# Editing a minibinder against a Cu(I)-responsive transcriptional regulator

The binder covers a largely helical surface of the Cu(I)-responsive transcriptional regulator. Methionine, tyrosine and isoleucine side chains form a nonpolar patch there, bordered by positively charged residues and by loops that offer backbone groups for hydrogen bonding. The binder is a helical protein of 77 residues. All structures and outcomes here are computed predictions, and experiments might tell a different story.

Target sequence: MNIGEAAKATGMSVKMIRYYESIDLIQPHGRAESGYRIYMESDVHVMRFIRQTRALGFSIERVRHLLALWRDEDRASSDVKAVALKHVAELNAQIAELTSMRDSLDQLVQQCSGDSRSSCTILQGIQRMDVDDVRGVEAKADTSASGQSATATPQKAHNNCS

Starting binder sequence: SRRKKRRFARYLRRALRRLNLSPRIRRAARRIIDQADDFADLDAFFRRFMAFLFDNYNPNQDEFDRIYDEYERIRAE

Predicted structure:
């Protein structure tokens, strides 16, 4: 199948497929005589795995590591478990941070004596808030670009490997 | 070229406003952009920035596609 058909089959954009090829995360199966890329069903399975692990919030380098482990059936399942556990720990830290933020704002809302003032005690409480106490600033996607789903299981949770 | 890197850096400064980044991650992204001239070429700059963005933000397809389009447009010039 061509790149457009692979994009439809995987839910990835053509541009994302090209980028993943440029960083050697995926490789097309070959090229047709006209020079366009050819993808097989095995390539689609790899791309779906990448999309699924990225949706769980795995970094590109962890996805690369998981793909290497998936291709090497002689790798110990403990190696896959270690990668997944580290990711679960990172997700748990994000949940704790969001919970602290939610609780701090909820306390401000509950302290709102809303019956007495047009000025907002919530705004004053935010102004006085020590942001370092209520949210940990972190370098990875903790602000929920991938974790905004209201119905989610842990959005950056593990992928089980048998 | 240096011209292409600086053009892409100007684009990225505007594009950061559309990304829902934490203040810490936004500052780190800005530092990479401000160091555009330190990269060997446009491709090296693009790859470093996208590696950072994937590791620290995980852009959705629309966000990625917009950045990739501008990179490709500048590269083709």
């Amino acid at each position: 199948m061509n790149i457009g058909e692979a994009a439809k089959a995987t839910g990835m954009s053509v541009k994302m497929i090209r980028y993943y090829e440029s960083i050697d995360l995926i490789q097309p199966h070959g090229r047709a005589e006209s020079g366009y890329r050819i993808y097989m069903e095995s390539d689609v399975h790899v791309m779906r795995f990448i999309r699924q692990t990225r949706a769980l919030g795995f970094s590109i380098e962890r996805v690369r590591h998981l793909l290497a482990l998936w291709r090497d059936e002689d790798r110990a399942s403990s190696d896959v478990k270690a990668v997944a556990l580290k990711h679960v720990a990172e997700l748990n830290a994000q949940i704790a941070e969001l919970t602290s933020m939610r609780d701090s704002l909820d306390q401000l809302v509950q302290q709102c004596s809303g019956d007495s003032r047009s000025s907002c005690t919530i705004l004053q409480g935010i102004q006085r808030m020590d942001v370092d106490d209520v949210r940990g600033v972190e370098a990875k996607a903790d602000t929920s670009a991938s974790g905004q789903s209201a119905t989610a299981t842990p959005q950056k949770a593990h992928n089980n490997c048998s | 070229s240096r011209r292409k890197k600086r053009r892409f850096a100007r684009y990225l400064r505007r594009a950061l406003r559309r990304l829902n980044l934490s203040p810490r991650i936004r500052r780190a992204a800005r530092r990479i952009i401000d160091q555009a001239d330190d990269f060997a070429d446009l491709d090296a700059f693009f790859r470093r920035f996208m590696a950072f963005l994937f590791d620290n933000y995980n852009p959705n397809q629309d966000e990625f596609d917009r950045i990739y389009d501008e990179y490709e447009r500048i590269r083709a010039e």

At the start, the binder's third helix lays F46 and M50 against target Y19 and sets F54 among target M16, Y19, R54 and I60. Binder N58, in the following loop, hydrogen bonds to target R54. From the fourth helix, Q61 and D65 hydrogen bond to the target loop running from G11 to S13, F64 rests on target K15, M16 and Y19, and Y68 and D69 also meet target K15.

Each design is made from, and compared with, the highest-ranked binder so far, called the reference. Edits always name binder residues.

## 1. I25V+N58D+Y68Q

I25V+N58D+Y68Q ranks far lower than the starting binder, which remains the reference. Before the edits, binder N58 hydrogen bonds to target R54 and binder Y68 lies against target K15, while binder I25 has no lasting contact. The edited binder cannot be placed reliably on the target, so its contacts are unknown. The two interface edits are the likelier causes, but neither is isolated.

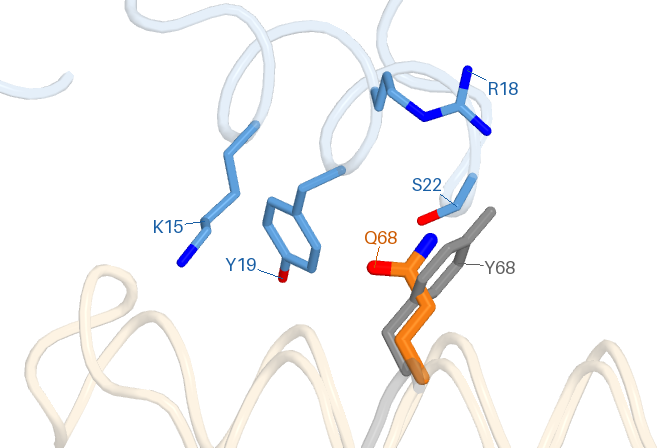
Y68Q is shown near target K15, R18, Y19 and S22, with the old side chain in gray, the new one in orange and target residues in blue. In every panel, a dashed line is a polar contact in that particular model; only those that persist from model to model count as bonds in the text.

## 2. N20S

N20S is predicted to be tolerated, ranking about level with the reference, and is not carried forward. Neither asparagine nor serine at this binder loop position keeps a steady hold on the target. Although the binder shifts, exchanging small polar residues outside the interface appears to matter little.

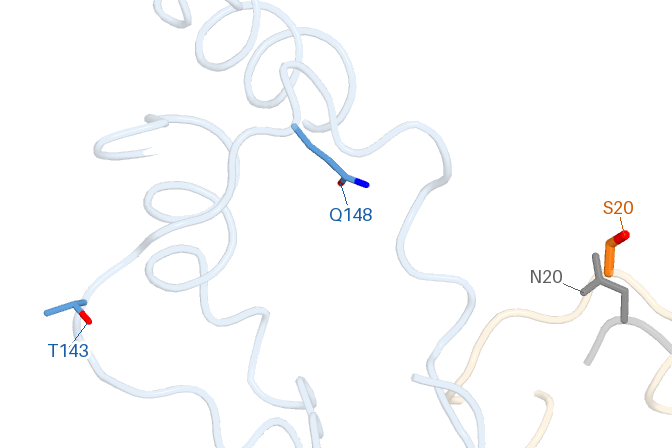
N20S is shown with target T143 and Q148.

## 3. Q61Y

Q61Y is predicted to diminish binding and is dropped. In the fourth helix, glutamine hydrogen bonds to the backbone of target G11 and S13 and touches M12. Tyrosine rests against target M12 and M16 in a shifted pose, without those bonds. The added nonpolar contact apparently cannot replace an amide, which can both donate and accept hydrogen bonds along an exposed loop.

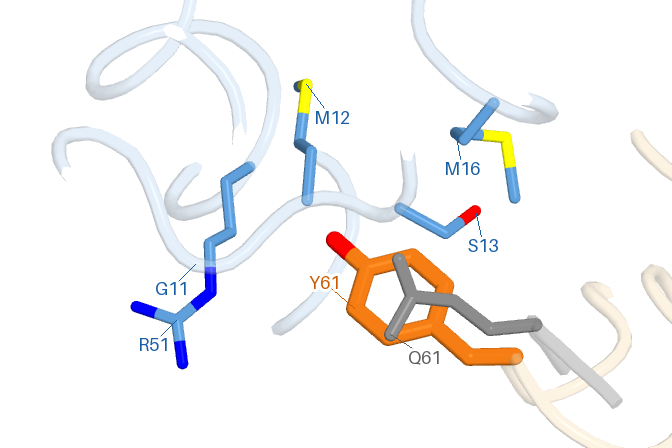
Q61Y is shown beside target G11, M12, S13 and M16.

## 4. F46I+Q61H+Y68E

F46I+Q61H+Y68E is predicted to be severely damaging, leaving the reference in place. The edits replace the binder's contacts with target Y19, the G11–S13 loop and K15, respectively, and no dependable bound arrangement emerges. Loss of the glutamine plausibly contributes, given design 3, though its share cannot be separated from the others.

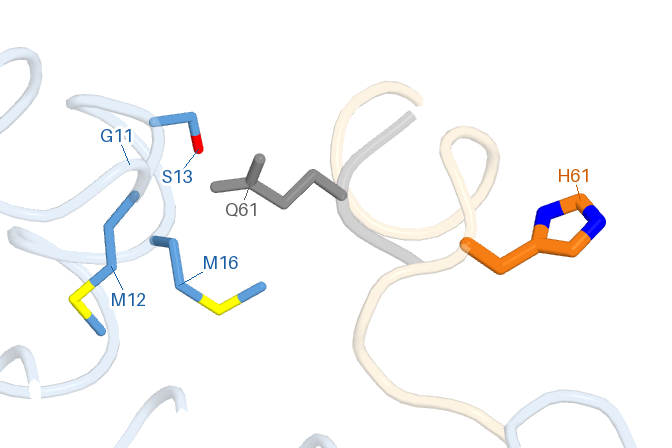
Q61H is laid onto the earlier design's pose near target G11, M12, S13 and M16.

## 5. F54V+N58Y+D69Y

With F54V+N58Y+D69Y, the design ranks lower and is set aside. Binder V54 retains the backbone hydrogen bond to target R54 and contact with I60, but loses the phenylalanine's packing against target M16, Y19 and R54. Binder Y58 leans on target R54 without asparagine's hydrogen bonds, and binder Y69 only grazes target K15, where aspartate forms a salt bridge.

The binder moves and gains contacts elsewhere, including a salt bridge from its E72 to target R18. These seem insufficient to offset the combined losses.

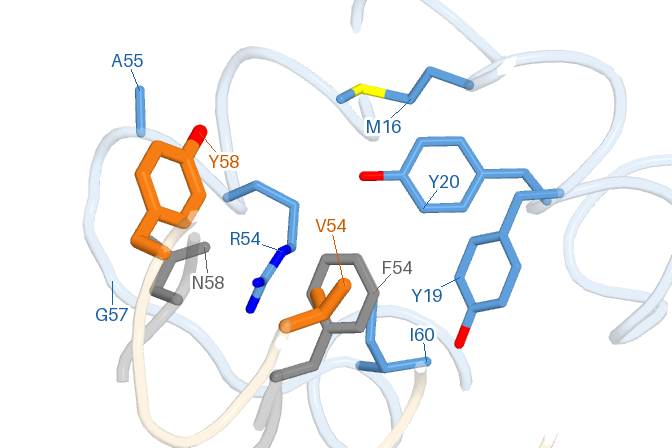
F54V+N58Y is shown among target M16, Y19, Y20, R54 and I60.

## 6. F46M+M50G

F46M+M50G ranks higher and becomes the reference. Both original residues, in the third helix, lie against target Y19. Binder M46 preserves that contact, whereas G50 hardly reaches the ring. The binder settles differently: its R47 and A51 gain backbone hydrogen bonds with target Y19, its Q61 reaches target M16, and its F64 leaves target K15.

Removing bulk may let the helix approach the target tyrosine closely enough to hydrogen bond, outweighing glycine's usual cost to helix stability. This design alone does not show which edit is responsible.

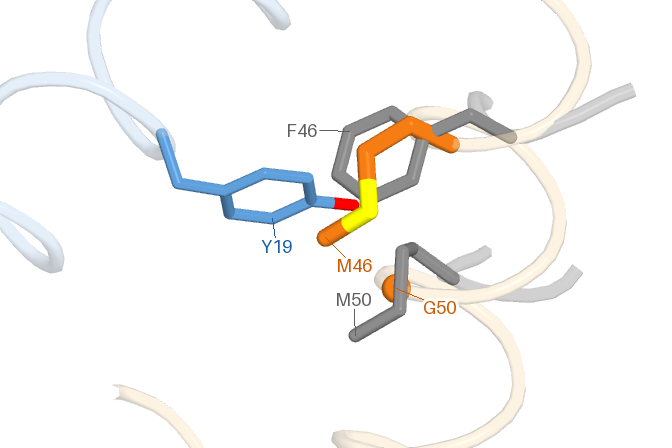
F46M+M50G is shown around target Y19.

## 7. D55Q

D55Q is predicted to be damaging and is not kept. In the reference, this third-helix aspartate forms a salt bridge with target R54, touches S59 and hydrogen bonds to the backbone of I60. Glutamine makes no persistent contact, the pose changes, and binder F54 loses its backbone hydrogen bond to target R54. A short, negatively charged side chain seems suited to serving both the arginine and the nearby backbone.

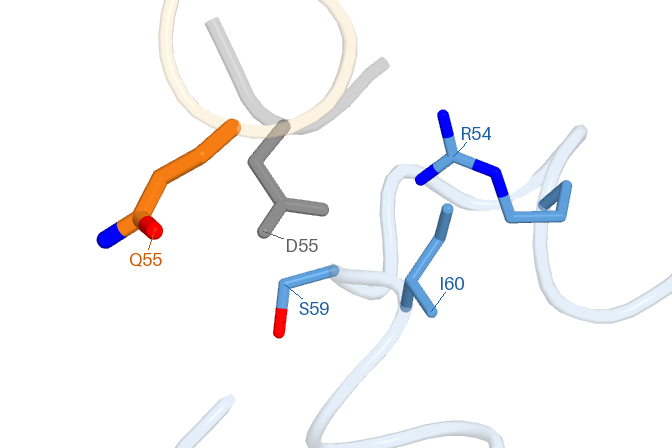
D55Q is shown beside target R54, S59 and I60.

## 8. N58H+Y68E

The pair N58H+Y68E ranks far lower, so the reference stands. There, binder N58 hydrogen bonds to target R54, and binder Y68 spreads across target K15, R18 and Y19. The variant has no trustworthy placement. Glutamate might seem a match for the positive charges, but it lacks tyrosine's broad packing surface. That loss, the change in the loop, or both could explain the result.

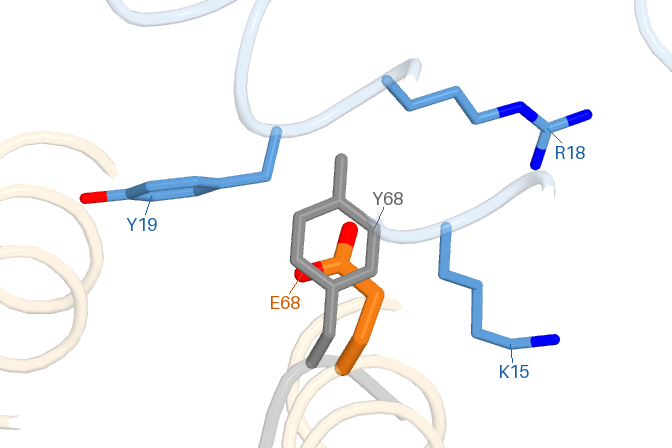
Y68E is shown with target K15, R18 and Y19.

## 9. E72Y

E72Y is predicted to diminish binding, and the glutamate stays. Binder E72, in the fourth helix, forms a salt bridge with target R18. Tyrosine merely brushes that arginine, and the binder shifts. Charge pairing appears more useful than an aromatic ring at this edge of the site.

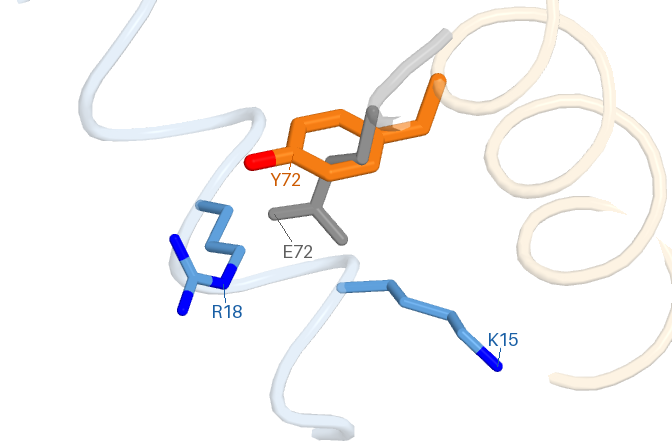
E72Y is shown near target K15 and R18.

## 10. A51L

A51L is predicted to boost binding and gives the new reference. Like alanine, leucine at this third-helix position makes a backbone hydrogen bond with target Y19, but it also reaches target I60. The pose adjusts, and binder Q61 loses contact with target M16. The likely benefit is that a longer nonpolar side chain covers the isoleucine while leaving the hydrogen bond intact.

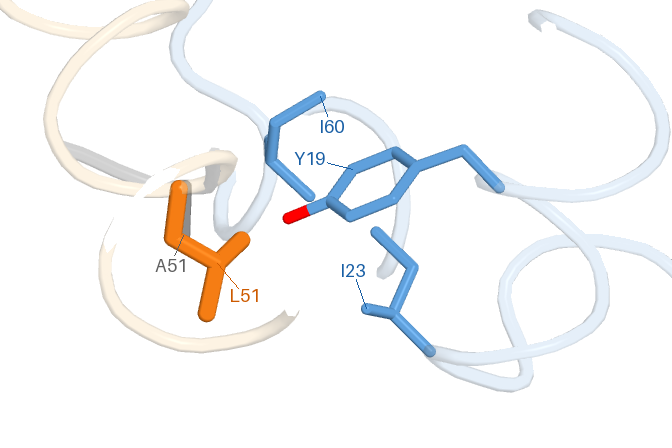
A51L is shown among target Y19, I23 and I60.

## 11. Y68S

Y68S ranks lower and is discarded. The tyrosine spans target K15, R18 and Y19, whereas serine touches only K15. Binder M46 also loses its contact with target Y19. Since serine still carries a hydroxyl, the missing feature is probably the ring, which can lie along lysine and arginine side chains and extend to the target tyrosine.

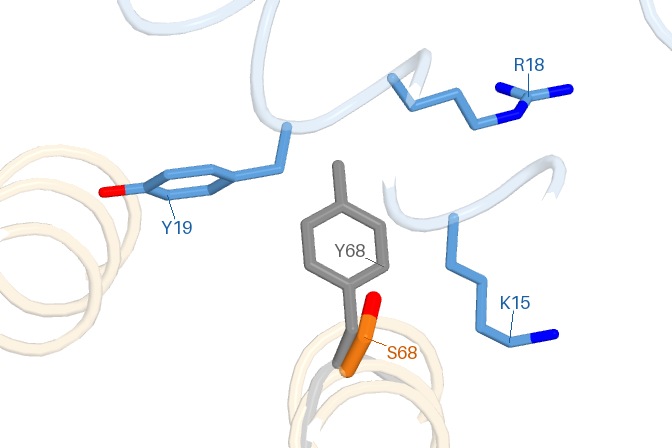
Y68S is shown beside target K15, R18 and Y19.

## 12. R47M+F54R+Q61S

R47M+F54R+Q61S is predicted to diminish binding sharply and is not adopted. In the reference, binder R47 lies against target S22 and I23, binder F54 sits among target M16, Y19, Y20 and R54, and binder Q61 bonds to the target loop. No reliable complex is obtained after the edits. Arginine at binder position 54 would bring positive charge into a largely nonpolar site beside a target arginine, and serine may be too short for the loop. Neither explanation is tested separately.

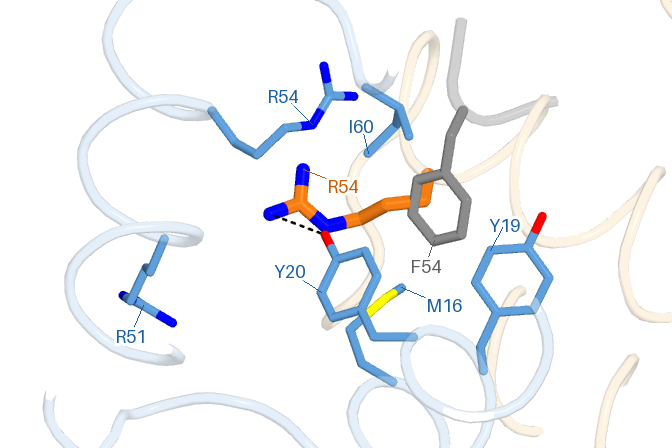
F54R is shown among target M16, Y19, Y20, R54 and I60.

## 13. Q35R+R47I+N60S

Q35R+R47I+N60S leaves the ranking essentially unchanged, and the reference is retained. Binder positions 35 and 60 have no stable target contact before or after. Binder I47 keeps the backbone hydrogen bond with target Y19 and the contact with I23, but not that with S22. Elsewhere, binder Q61 regains target M16, and binder D55 loses its salt bridge to target R54. These changes may be minor or may offset one another.

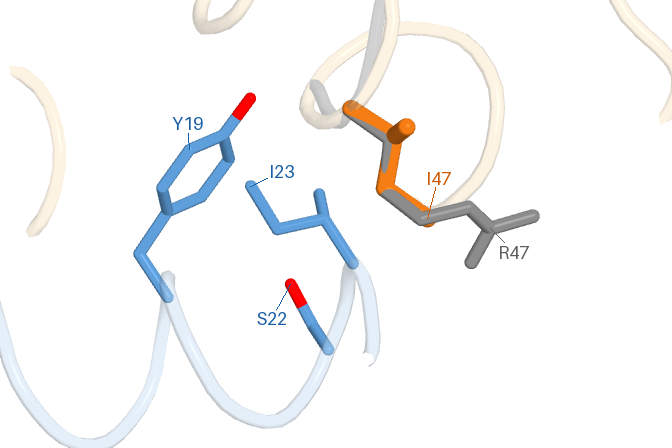
R47I is shown near target Y19, S22 and I23, with the old binder laid onto the new pose.

## 14. G50M

G50M, which restores the starting residue, ranks lower, so glycine is kept. Methionine presses against target Y19 where glycine scarcely meets it, and binder F64 recovers its contact with target K15. These added contacts do not themselves explain the decline, though crowding around the tyrosine is possible. This isolated reversal suggests that glycine contributes to the gain in design 6.

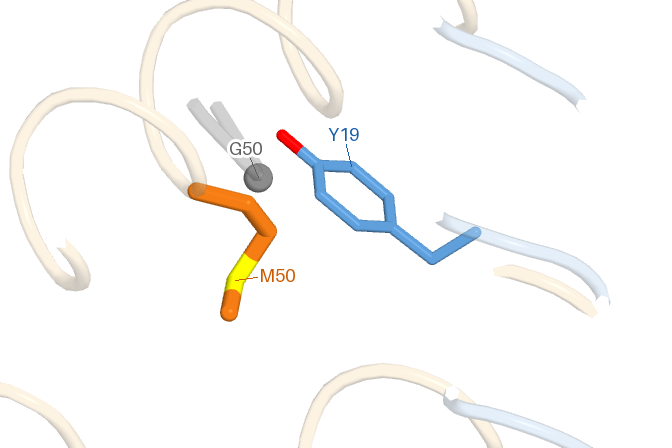
G50M is shown next to target Y19.

## 15. F64Y

F64Y is predicted to be highly damaging and is rejected. Binder F64, in the fourth helix, rests on target M16 and Y19, and the tyrosine variant cannot be positioned with confidence. Because the residues differ only by a hydroxyl, a reasonable inference is that this snug nonpolar site offers the group neither room nor a hydrogen-bonding partner.

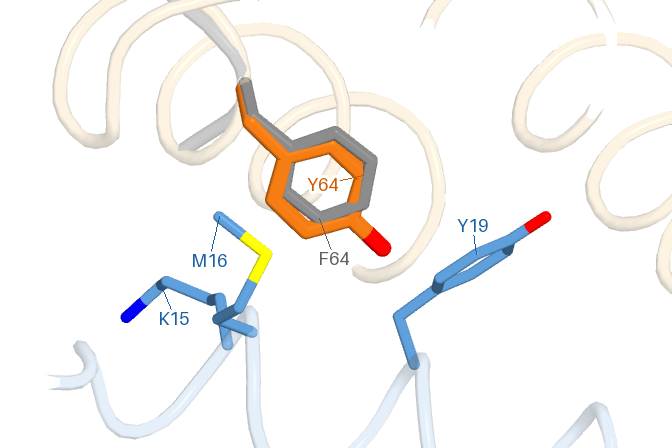
F64Y is laid onto the earlier design's pose beside target K15, M16 and Y19.

## 16. R47L

R47L ranks lower, and arginine remains. Leucine preserves the backbone hydrogen bond with target Y19 and the contact with S22, but loses I23. As the binder shifts, its Q61 gains target M16 and its D55 loses the salt bridge to target R54. Both secondary changes also occur in design 13 without a penalty. Contact with target I23, which arginine and isoleucine share, may therefore be the difference, although the other edits in design 13 cloud the comparison.

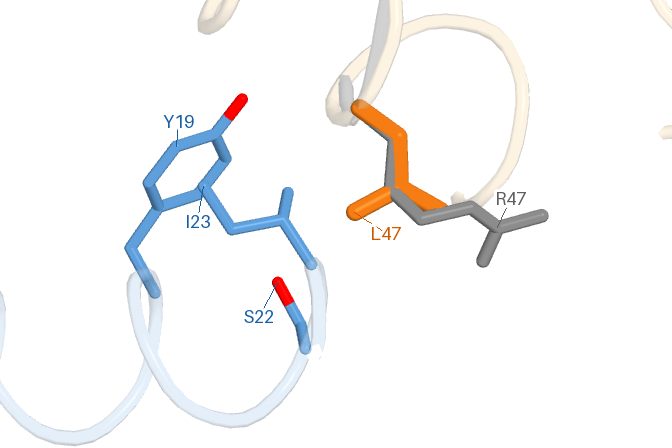
R47L is shown with target Y19, S22 and I23, the old binder being laid onto the new pose.

## 17. L51M

L51M is predicted to be tolerated but ranks about the same, so leucine stays. Methionine keeps the backbone hydrogen bond with target Y19 and the contact with I60, and extends to target I23 and E61. The wider reach brings no evident benefit, perhaps because covering target I60 already supplies most of what this position offers.

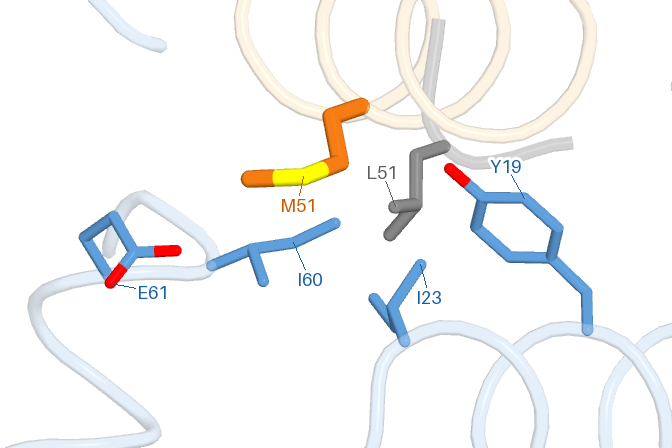
L51M is shown among target Y19, I23, I60 and E61.

## 18. R31A+F54L+D69S

R31A+F54L+D69S is predicted to be advantageous and becomes the reference. Binder position 31, in the second helix, makes no sustained contact in either form. Binder L54 keeps phenylalanine's contacts with target M16 and Y19 and its backbone hydrogen bond to target R54, while trading packing on target Y20 and R54 for I60. Binder S69 hydrogen bonds to target K15 in place of aspartate's salt bridge, and binder E72 now pairs with that lysine.

Leucine seems long enough to span the nonpolar patch, unlike the valine of design 5, and the lysine still has an acidic partner. The gain cannot be assigned to any single edit.

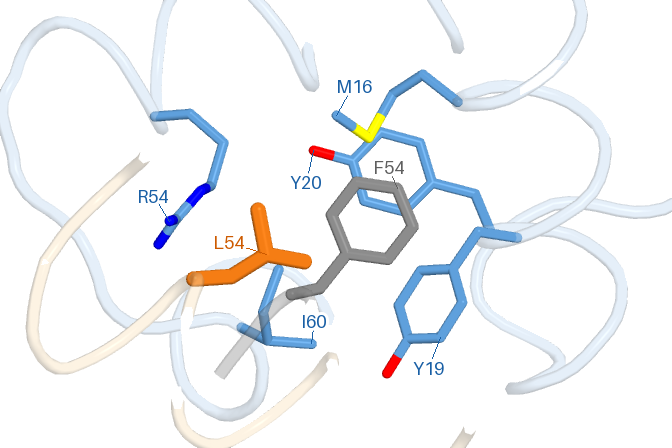
F54L is shown among target M16, Y19, Y20, R54 and I60.

## 19. R24Q+D55W+Q61W

R24Q+D55W+Q61W ranks far lower and does not replace the reference. Binder R24 has no regular target contact, but binder D55 bonds to target R54 and the I60 backbone, and binder Q61 to the backbone of target G11 and S13. The variant yields no credible bound pose. Bulky tryptophans probably cannot reproduce these polar interactions, in line with the single edits in designs 3 and 7.

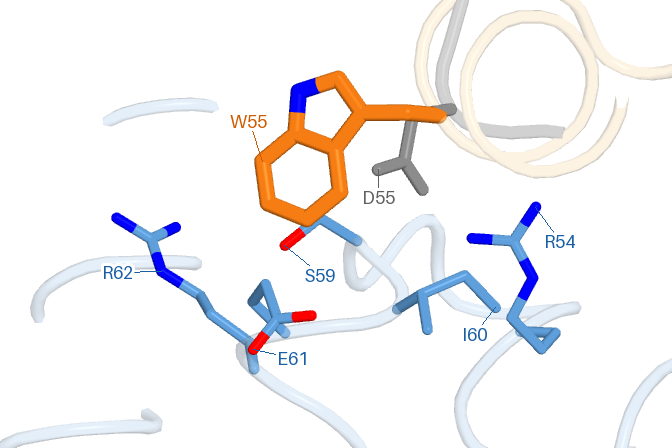
D55W is laid onto the earlier design's pose near target R54, S59, I60, E61 and R62.

## The resulting binder and what the target favors

Design 18 is the best overall. It carries R31A+F46M+M50G+A51L+F54L+D69S, ranks far higher than the starting binder and has a confidently predicted interface.

Final binder sequence: SRRKKRRFARYLRRALRRLNLSPRIRRAARAIIDQADDFADLDAFMRRFGLFLLDNYNPNQDEFDRIYSEYERIRAE

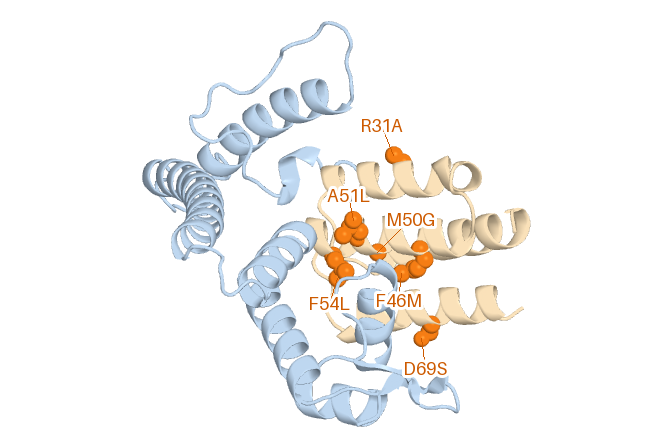
The whole final complex is shown with the target in pale blue, the binder in pale orange and the side chains that differ from the start as orange spheres.

The predictions favor a closely fitted nonpolar center over target M16, Y19 and I60. On the binder, that means phenylalanine at 64, leucine or methionine at 51, and leucine or phenylalanine at 54. Beside target Y19, glycine is preferred to methionine at binder position 50, with methionine accommodated at 46. Binder position 47 appears best served by a side chain that reaches target I23.

Around this center, the predictions favor specific polar partners: binder D55 for target R54 and the I60 backbone, binder Q61 for the target G11–S13 loop, and binder E72 for target K15 or R18. Binder Y68 supplies a ring across target K15, R18 and Y19. Binder N58, D65 and S69 add hydrogen bonds, though none is tested alone.

The changes to avoid are aromatic replacements at binder positions 61 and 72, loss of the aspartate at 55 or the ring at 68, a hydroxyl on the ring at 64 and, less certainly, a short or charged residue at 54. On this surface, added packing is predicted to help only in some places, and it does not appear to make up for lost hydrogen bonds to the target backbone.